# A minibinder for a Vibrio DUF695 domain-containing protein

The target was a DUF695 domain-containing protein from Vibrio.

Target sequence: MSLNLEETAWSIAQGRTPEYKFEIRFRQFKEKPPTTEYGQRLNIFWEMSDVLSNGFPNKSELDKLHDFENRLIEAVENDEFSIMSMVLTGNGERELVFHTPDPQEFVSRLSSMPQEQVPYPIQINLNEDPEWDYYFDEISNIRGA

Starting binder: VRRRRARRRSRYGFEEVEEEVEIDGILISLGPGIRLDELLDAFPDDLEVIYRGERMPAAEAKRRAREEAAR

A model of the two together, with the target as the first chain:
Amino acid sequence: MSLNLEETAWSIAQGRTPEYKFEIRFRQFKEKPPTTEYGQRLNIFWEMSDVLSNGFPNKSELDKLHDFENRLIEAVENDEFSIMSMVLTGNGERELVFHTPDPQEFVSRLSSMPQEQVPYPIQINLNEDPEWDYYFDEISNIRGA
Amino acid sequence: VRRRRARRRSRYGFEEVEEEVEIDGILISLGPGIRLDELLDAFPDDLEVIYRGERMPAAEAKRRAREEAAR
């Protein structure tokens, strides 16, 4: 597998709707990612409890998010089993976007990683996305806005 | 009617949800082409899940999901 995640960079874009501000952290790939192999998309939505008036997390919530995100990346990305493509923040929510060949294994790894006493405040959507339309549509909107 | 109207709001619209299951307080929504019975193969048969508002073992949810897919 020649994924070369070390050669990718993260970028930040900021925007707003009429209702709220948002921020997108997204991975930039030097070459087309292996979208067909990583053709199953997971959207993980974290519902924040401790939110600033502008819809972004306060320090306490950021600490919880940081811990969760690090555990998850260690469980599903460090061995290149999955690829995280974007993190979207705003309106009291953070969305993590992952791509994997095997959503069953992904959810199994998430269930097996270290847990907190209180369940993580997450919901998960699973979809086939063999072209990464979700990611490339977002990147196109950032660049053509 | 297999299509669910359960939806996830996005900046650009909604994605269709065909099935849902709740495991350990986590709602998992499945779009077209993702089978619930195959997802549940990753879990013990006696794991308690919530499927269509009812608590049941994962094995029963698998059975019901296969029956729905066959209709």

All structures and binding effects described here were computed, not measured.

## Asp24Gly, Ile28Met, Glu38Gln

In the binder, Asp24 had no steady contact, strand residue Ile28 touched the target's Val107, Ile124 and Leu126, and the Glu38 backbone hydrogen-bonded to target Gln104. The calculation favored this mutant, which became the template. Met28 touched only Ile124, Gln38 kept the backbone bond, and binder Ala42 reached target Ser108. With several contacts lost, the gain had no obvious explanation.

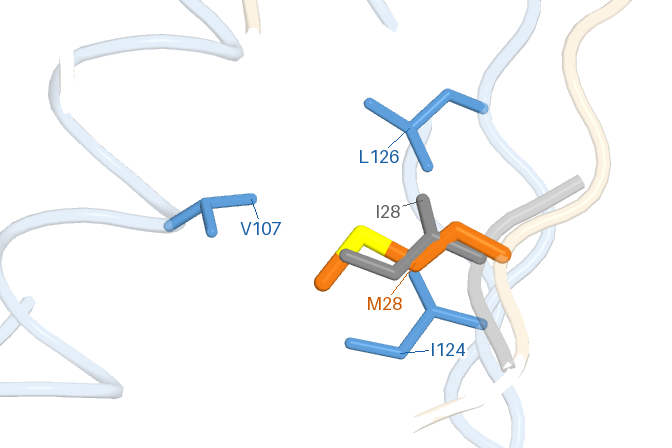
Ile28Met beside target Val107, Ile124 and Leu126, with the old side chain gray, the new one orange and target residues blue. Only one of the repeated predictions is pictured each time, with dashes for its possible hydrogen bonds; the text follows the consensus of the predictions, so the two can differ.

## Met28Gln, Leu39Val

Met28 rested against target Ile124, and helix residue Leu39 against target Val107 and Leu126. Predicted affinity decreased sharply, and no reliable complex emerged. A polar amide and a shorter side chain probably covered this hydrophobic patch poorly.

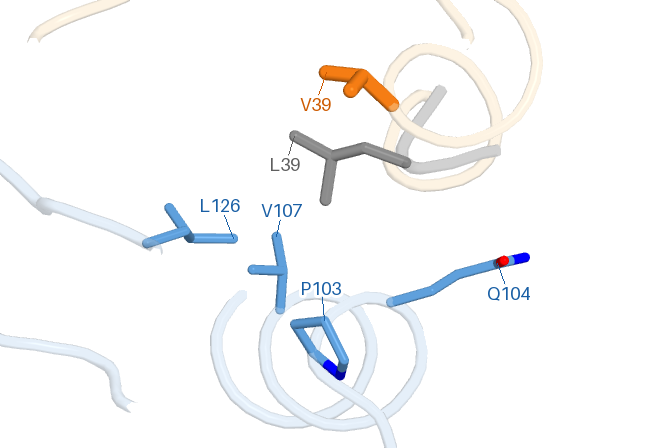
Leu39Val, overlaid on the template's pose, near target Pro103, Val107 and Leu126.

## Arg11Ala, Met28Asp, Leu30Arg, Phe43Tyr

Arg11 formed a salt bridge with target Glu138 and touched target Leu88, while Met28, Leu30 and Phe43 met the target's Ile124, Leu126 and Val107, respectively. The mutant was strongly disfavored by the calculation and could not be placed with confidence. Putting charges against nonpolar side chains was a likely cost, as was removing the salt bridge.

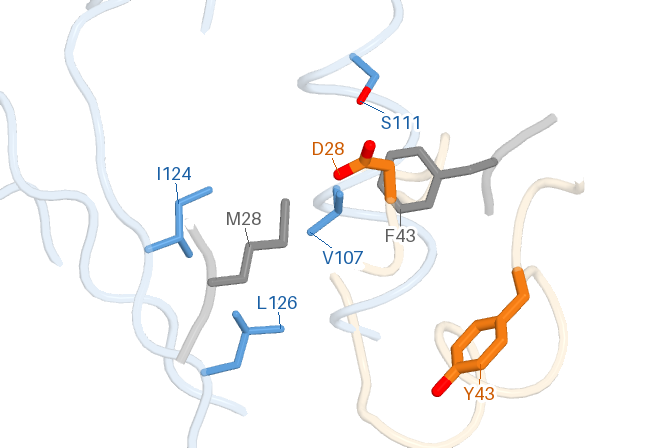
Met28Asp and Phe43Tyr, overlaid on the template's pose, near target Val107, Ile124 and Leu126.

## Leu30Ala, Gly31Ser

Both positions met target Leu126, Leu30 by nonpolar contact and Gly31 by backbone hydrogen bonding. A large decrease in predicted affinity followed, leaving the binding mode uncertain. Alanine offered less surface, and serine may have disturbed a backbone shape that glycine adopts easily.

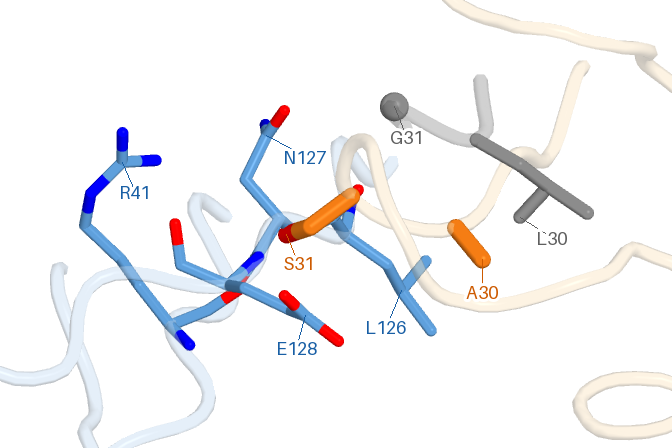
Leu30Ala and Gly31Ser, overlaid on the template's pose, near target Leu126 and Asn127.

## Arg8Lys, Tyr12Gln, Phe43Tyr, Leu47Val

Arg8 contacted the target's Phe45 and Gln123, Tyr12 its Glu138 and Asn141, and Phe43 its Val107; Leu47 had no lasting partner. Predicted affinity increased, and all four swaps entered the template. Lys8 touched target Tyr134 but lay near the like-charged target Arg41, Gln12 lost its contacts, and Tyr43 stayed on Val107. A new salt bridge from binder Arg9 to target Glu93 and a restored hydrogen bond from binder Glu15 to target Asn127 may have helped.

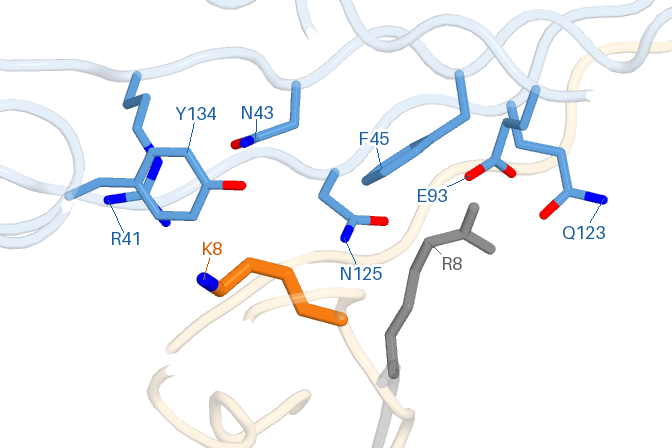
Arg8Lys among target Arg41, Phe45, Gln123 and Tyr134.

## Lys8Pro, Leu39Ile

Lys8 sat by the target's Tyr134 and Arg41, and Leu39 by its Val107 and Leu126. Predicted affinity was essentially unchanged, so the template stood. In a shifted pose, Pro8 made no steady contact, and Ile39 traded Val107 for target Pro103. Position 39 apparently tolerated another aliphatic residue of the same size.

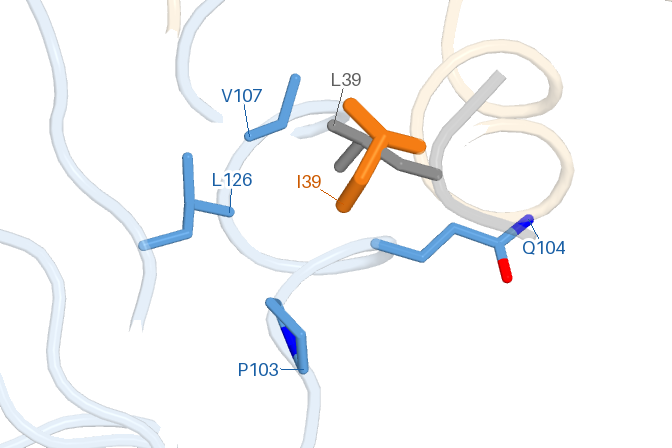
Leu39Ile beside target Pro103, Val107 and Leu126.

## Leu27Tyr, Pro32Leu, Leu39Asp, Ala42Gly

Leu27 touched target Gln123 and paired its backbone with target Ile124. Pro32 grazed the target's Asn127 and Glu128, Leu39 met its Val107 and Leu126, and Ala42 its Gln104 and Ser108. The calculation heavily disfavored the mutant and found no dependable placement. Aspartate on the hydrophobic patch was a plausible cause, though glycine could also have loosened the binder's helix.

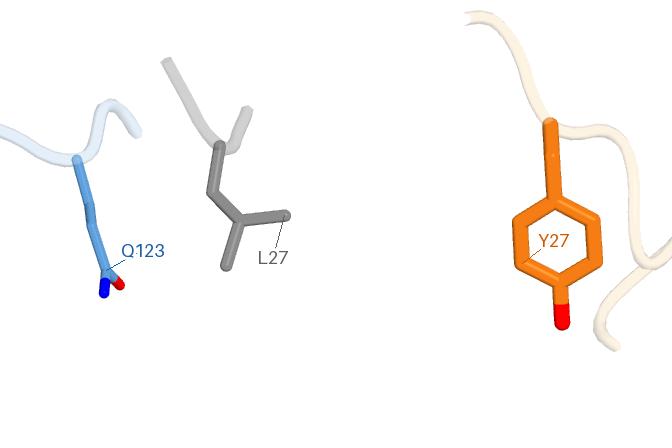
Leu27Tyr, overlaid on the template's pose, beside target Gln123.

## Lys8Arg, Gln38Glu

These swaps restored starting residues where Lys8 neighbored target Tyr134 and Arg41 and Gln38 brushed target Gln104. The calculation had no clear preference, and the template was kept. Arg8 found no steady partner, while Glu38 stayed marginal. The earlier swaps at these positions therefore seemed unlikely to explain the earlier gains.

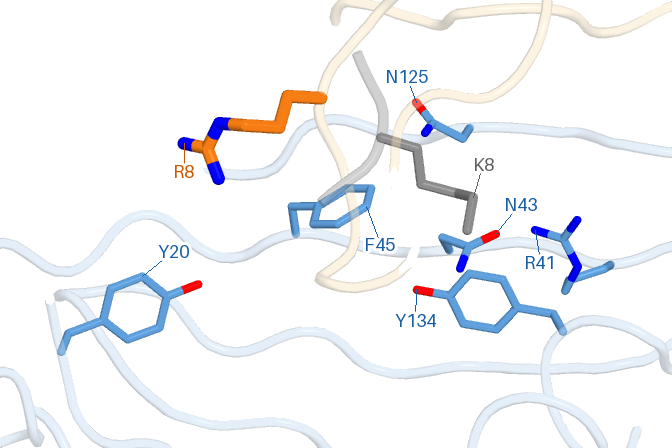
Lys8Arg near target Arg41, Phe45 and Tyr134.

## Ile26Met, Leu30Asn, Pro32Lys, Ile34Lys

Ile26 lay against the target's Ile122 and Ile124, Leu30 against its Leu126, and Ile34 against its Leu126 and Asn127; Pro32 only skimmed the surface. Predicted affinity decreased steeply, with no trustworthy pose. Surrounding Leu126 with polar and charged groups probably removed much of its nonpolar cover.

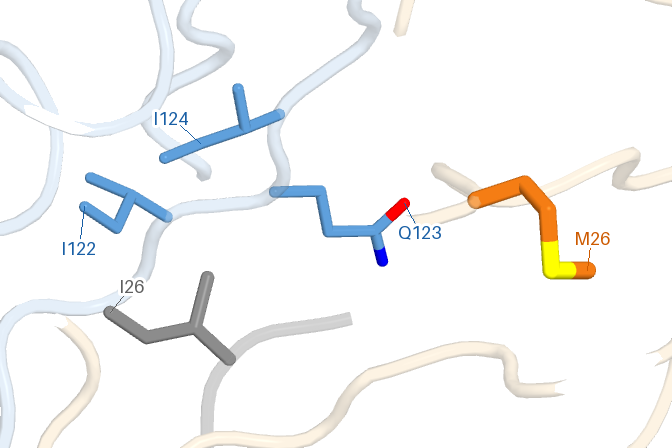
Ile26Met, overlaid on the template's pose, beside target Ile122 and Ile124.

## Gln12Leu, Glu15Ala, Ser29Glu, Ala42Pro

Gln12 had no steady partner, whereas Glu15 formed a salt bridge with target Arg41 and a hydrogen bond with target Asn127. Ser29 paired its backbone with the target's Ile124 and Leu126 and touched its Asn125, and Ala42 met target Gln104 and Ser108. This mutant was strongly disfavored by the calculation. The binder shifted, and although Leu12 reached target Tyr134, Ala15 lost its partners, Glu29 left Asn125 and Pro42 left Gln104. The missing salt bridge and a proline in the helix were both plausible costs.

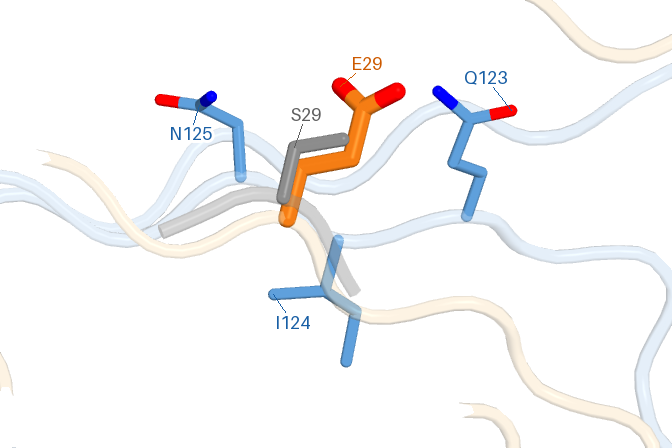
Ser29Glu beside target Gln123, Ile124 and Asn125.

## Pro32Tyr, Gln38Asn, Tyr43Leu

Pro32 made glancing contact with target Asn127 and Glu128, as did Gln38 with target Gln104, while Tyr43 leaned on target Val107. The result was a large decrease in predicted affinity and no credible complex. These few contacts did little to explain it; proline may have shaped the binder's loop, or the ring at 43 may have mattered.

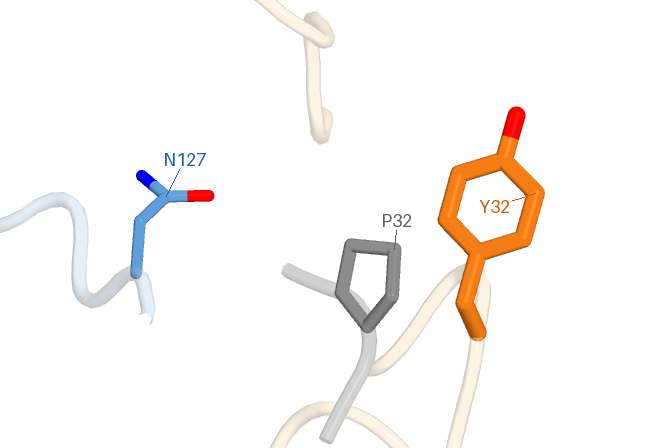
Pro32Tyr, overlaid on the template's pose, beside target Asn127.

## Ser29Tyr, Leu39Ile

Ser29 paired with the target strand and touched its Asn125, and Leu39 contacted target Val107 and Leu126. The calculation favored the pair, and both were carried forward. Tyr29 kept the backbone bonds and the Asn125 contact, while Ile39 met target Pro103 and Leu126. Since Leu39Ile had appeared in a neutral mutant, the tyrosine was the likelier contributor, perhaps through its broader surface or its preference for strands, but it was never tested alone.

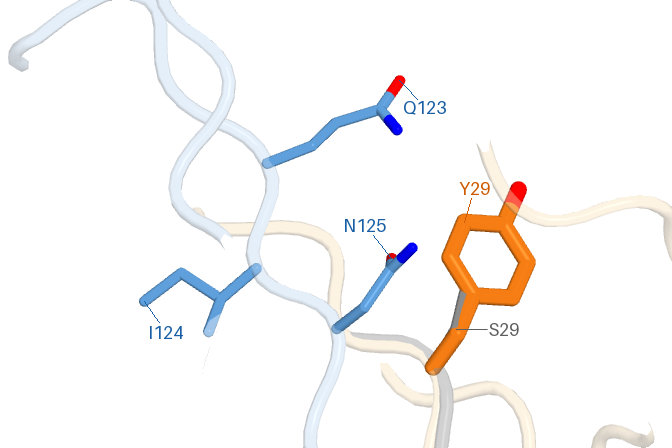
Ser29Tyr beside target Gln123, Ile124 and Asn125.

## Ile26Phe, Gly33Asn, Ile34Gln

Ile26 contacted the target's Ile122 and Ile124, Gly33 grazed its Glu128, and Ile34 touched its Leu126 and Asn127. Predicted affinity decreased greatly. Phe26 additionally reached target Leu110 and Tyr120, Asn33 settled against Glu128, and Gln34 hydrogen-bonded to target Gln40. However, the pose moved and binder Met28 lost its contact with Leu126, suggesting that the added contacts came at the expense of the central fit.

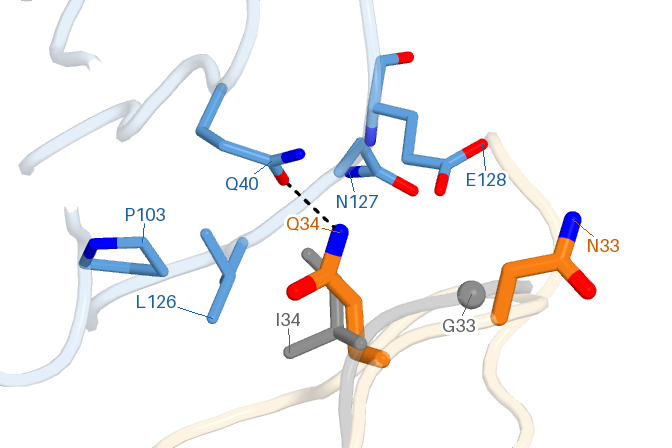
Gly33Asn and Ile34Gln near target Gln40, Leu126 and Glu128.

## Glu16Leu, Met28Arg, Ala42His

Glu16 brushed target Asn127, Met28 covered target Ile124 and Leu126, and Ala42 sat against target Gln104 and Ser108. Strongly disfavored by the calculation, the mutant had no well-defined binding mode. Arginine, like glutamine and aspartate before it, probably suited the nonpolar site at 28 poorly, and histidine may have crowded the target helix.

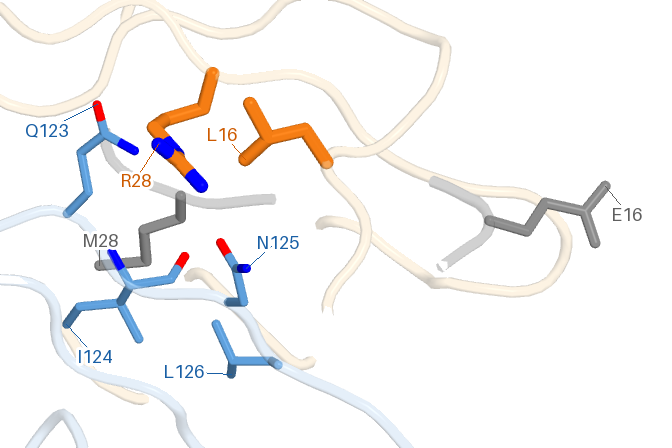
Glu16Leu and Met28Arg, overlaid on the template's pose, near target Ile124, Asn125 and Leu126.

## Tyr29Val, Ile39Tyr

Tyr29 paired with the target strand beside its Asn125, and Ile39 touched target Pro103 and Leu126. There was a marked decrease in predicted affinity. Val29 preserved the pairing, and Tyr39 contacted target Gln104 and Leu126, but binder Ala42 and Tyr43 lost the target's Ser108 and Val107, respectively. The bulky ring at 39 may have pushed them away, although removing Tyr29 could also have contributed.

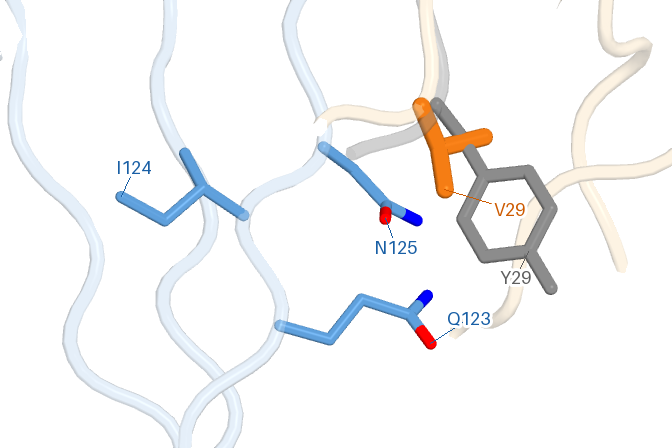
Tyr29Val beside target Gln123, Ile124 and Asn125.

## Arg9Gln, Arg11Ala, Glu15Pro, Ile26Val

Arg9 skimmed target Tyr134, Arg11 and Glu15 formed salt bridges with target Glu138 and Arg41, respectively, and Ile26 met target Ile122 and Ile124. Predicted affinity decreased. In the shifted complex, Val26 kept both neighbors and Pro15 touched target Asn127, but Gln9 and Ala11 had no steady contacts. Losing the salt bridges was the most apparent cost.

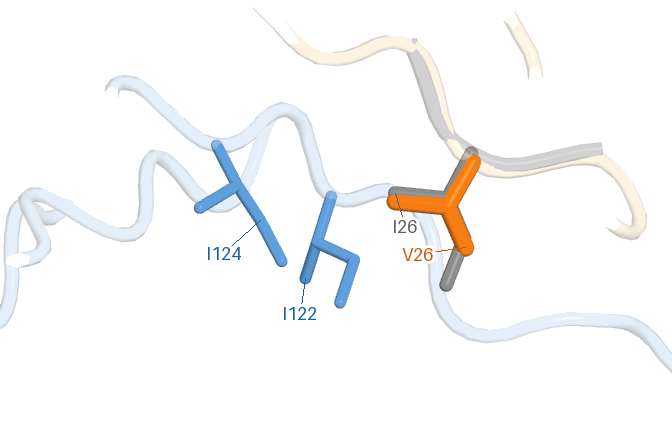
Ile26Val beside target Ile122 and Ile124.

## Asp41Asn, Ala42Thr

On the binder's helix, Asp41 lightly touched target Gln104, and Ala42 met target Gln104 and Ser108. The calculation disfavored this mutant. Both new residues kept the same partners, so the contacts did not explain the loss. Threonine's branched side chain may have fitted the helix less well.

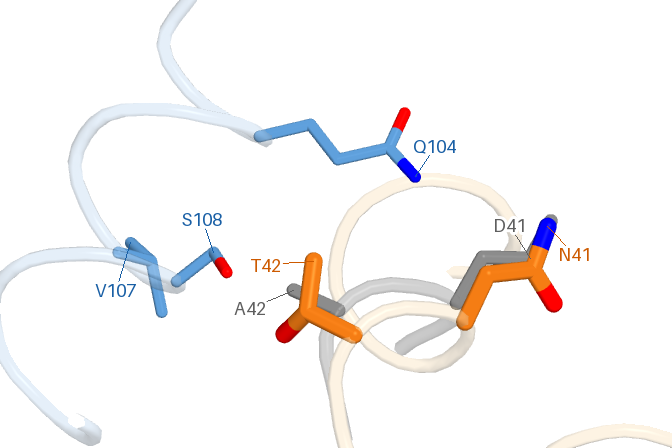
Asp41Asn and Ala42Thr near target Gln104, Val107 and Ser108.

## Arg9Gln, Glu15Gln, Gly33Phe, Gln38Arg

Glu15 bonded to the target's Arg41 and Asn127, while Arg9, Gly33 and Gln38 grazed its Tyr134, Glu128 and Gln104, respectively. Predicted affinity decreased substantially. Phe33 lay against Glu128 and Arg38 hydrogen-bonded to Gln104, but Gln9 had no steady contact and Gln15 only brushed its former partners. Losing the charge at 15, or glycine's flexibility at 33, may have outweighed the additions.

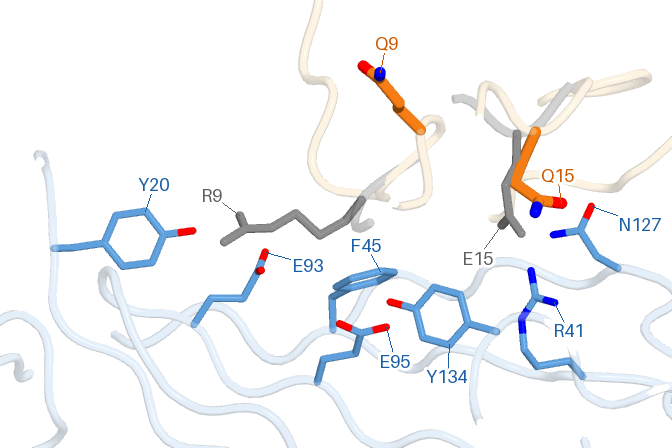
Arg9Gln and Glu15Gln near target Arg41, Asn127 and Tyr134.

## What the predictions favor

The best design was the template formed by Ser29Tyr and Leu39Ile, which also carried Arg8Lys, Tyr12Gln, Asp24Gly, Ile28Met, Glu38Gln, Phe43Tyr and Leu47Val. The calculation favored it strongly over the start and modelled its interface with confidence.

Final binder: VRRRRARKRSRQGFEEVEEEVEIGGILMYLGPGIRLDQILDAYPDDVEVIYRGERMPAAEAKRRAREEAAR

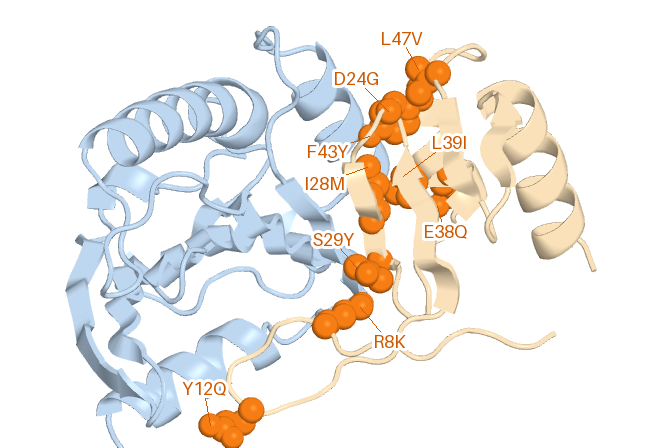
The final complex, with the target pale blue, the binder pale orange and side chains that differ from the start as orange spheres.

Because swaps always came in groups, preferences at single positions remained inferences. The predictions favored a binder strand paired with the target's Ile124 and Leu126 through the backbones of Leu27, Tyr29 and Gly31, with Tyr29 beside target Asn125. Around it, they favored medium-sized hydrophobic residues at binder positions 26, 28, 30, 34 and 39, facing the patch formed by target Pro103, Ile122, Ile124 and Leu126. Against the target helix, they preferred a small alanine at 42 and an aromatic ring at 43. At the edge, they favored binder Arg11 opposite target Glu138 and binder Glu15 opposite target Arg41.

The changes to avoid, by these predictions, were polar or charged groups on the hydrophobic patch, extra bulk at binder positions 26, 39 or 42, loss of the salt bridges, and replacement of the binder's Gly31, Pro32 or Gly33.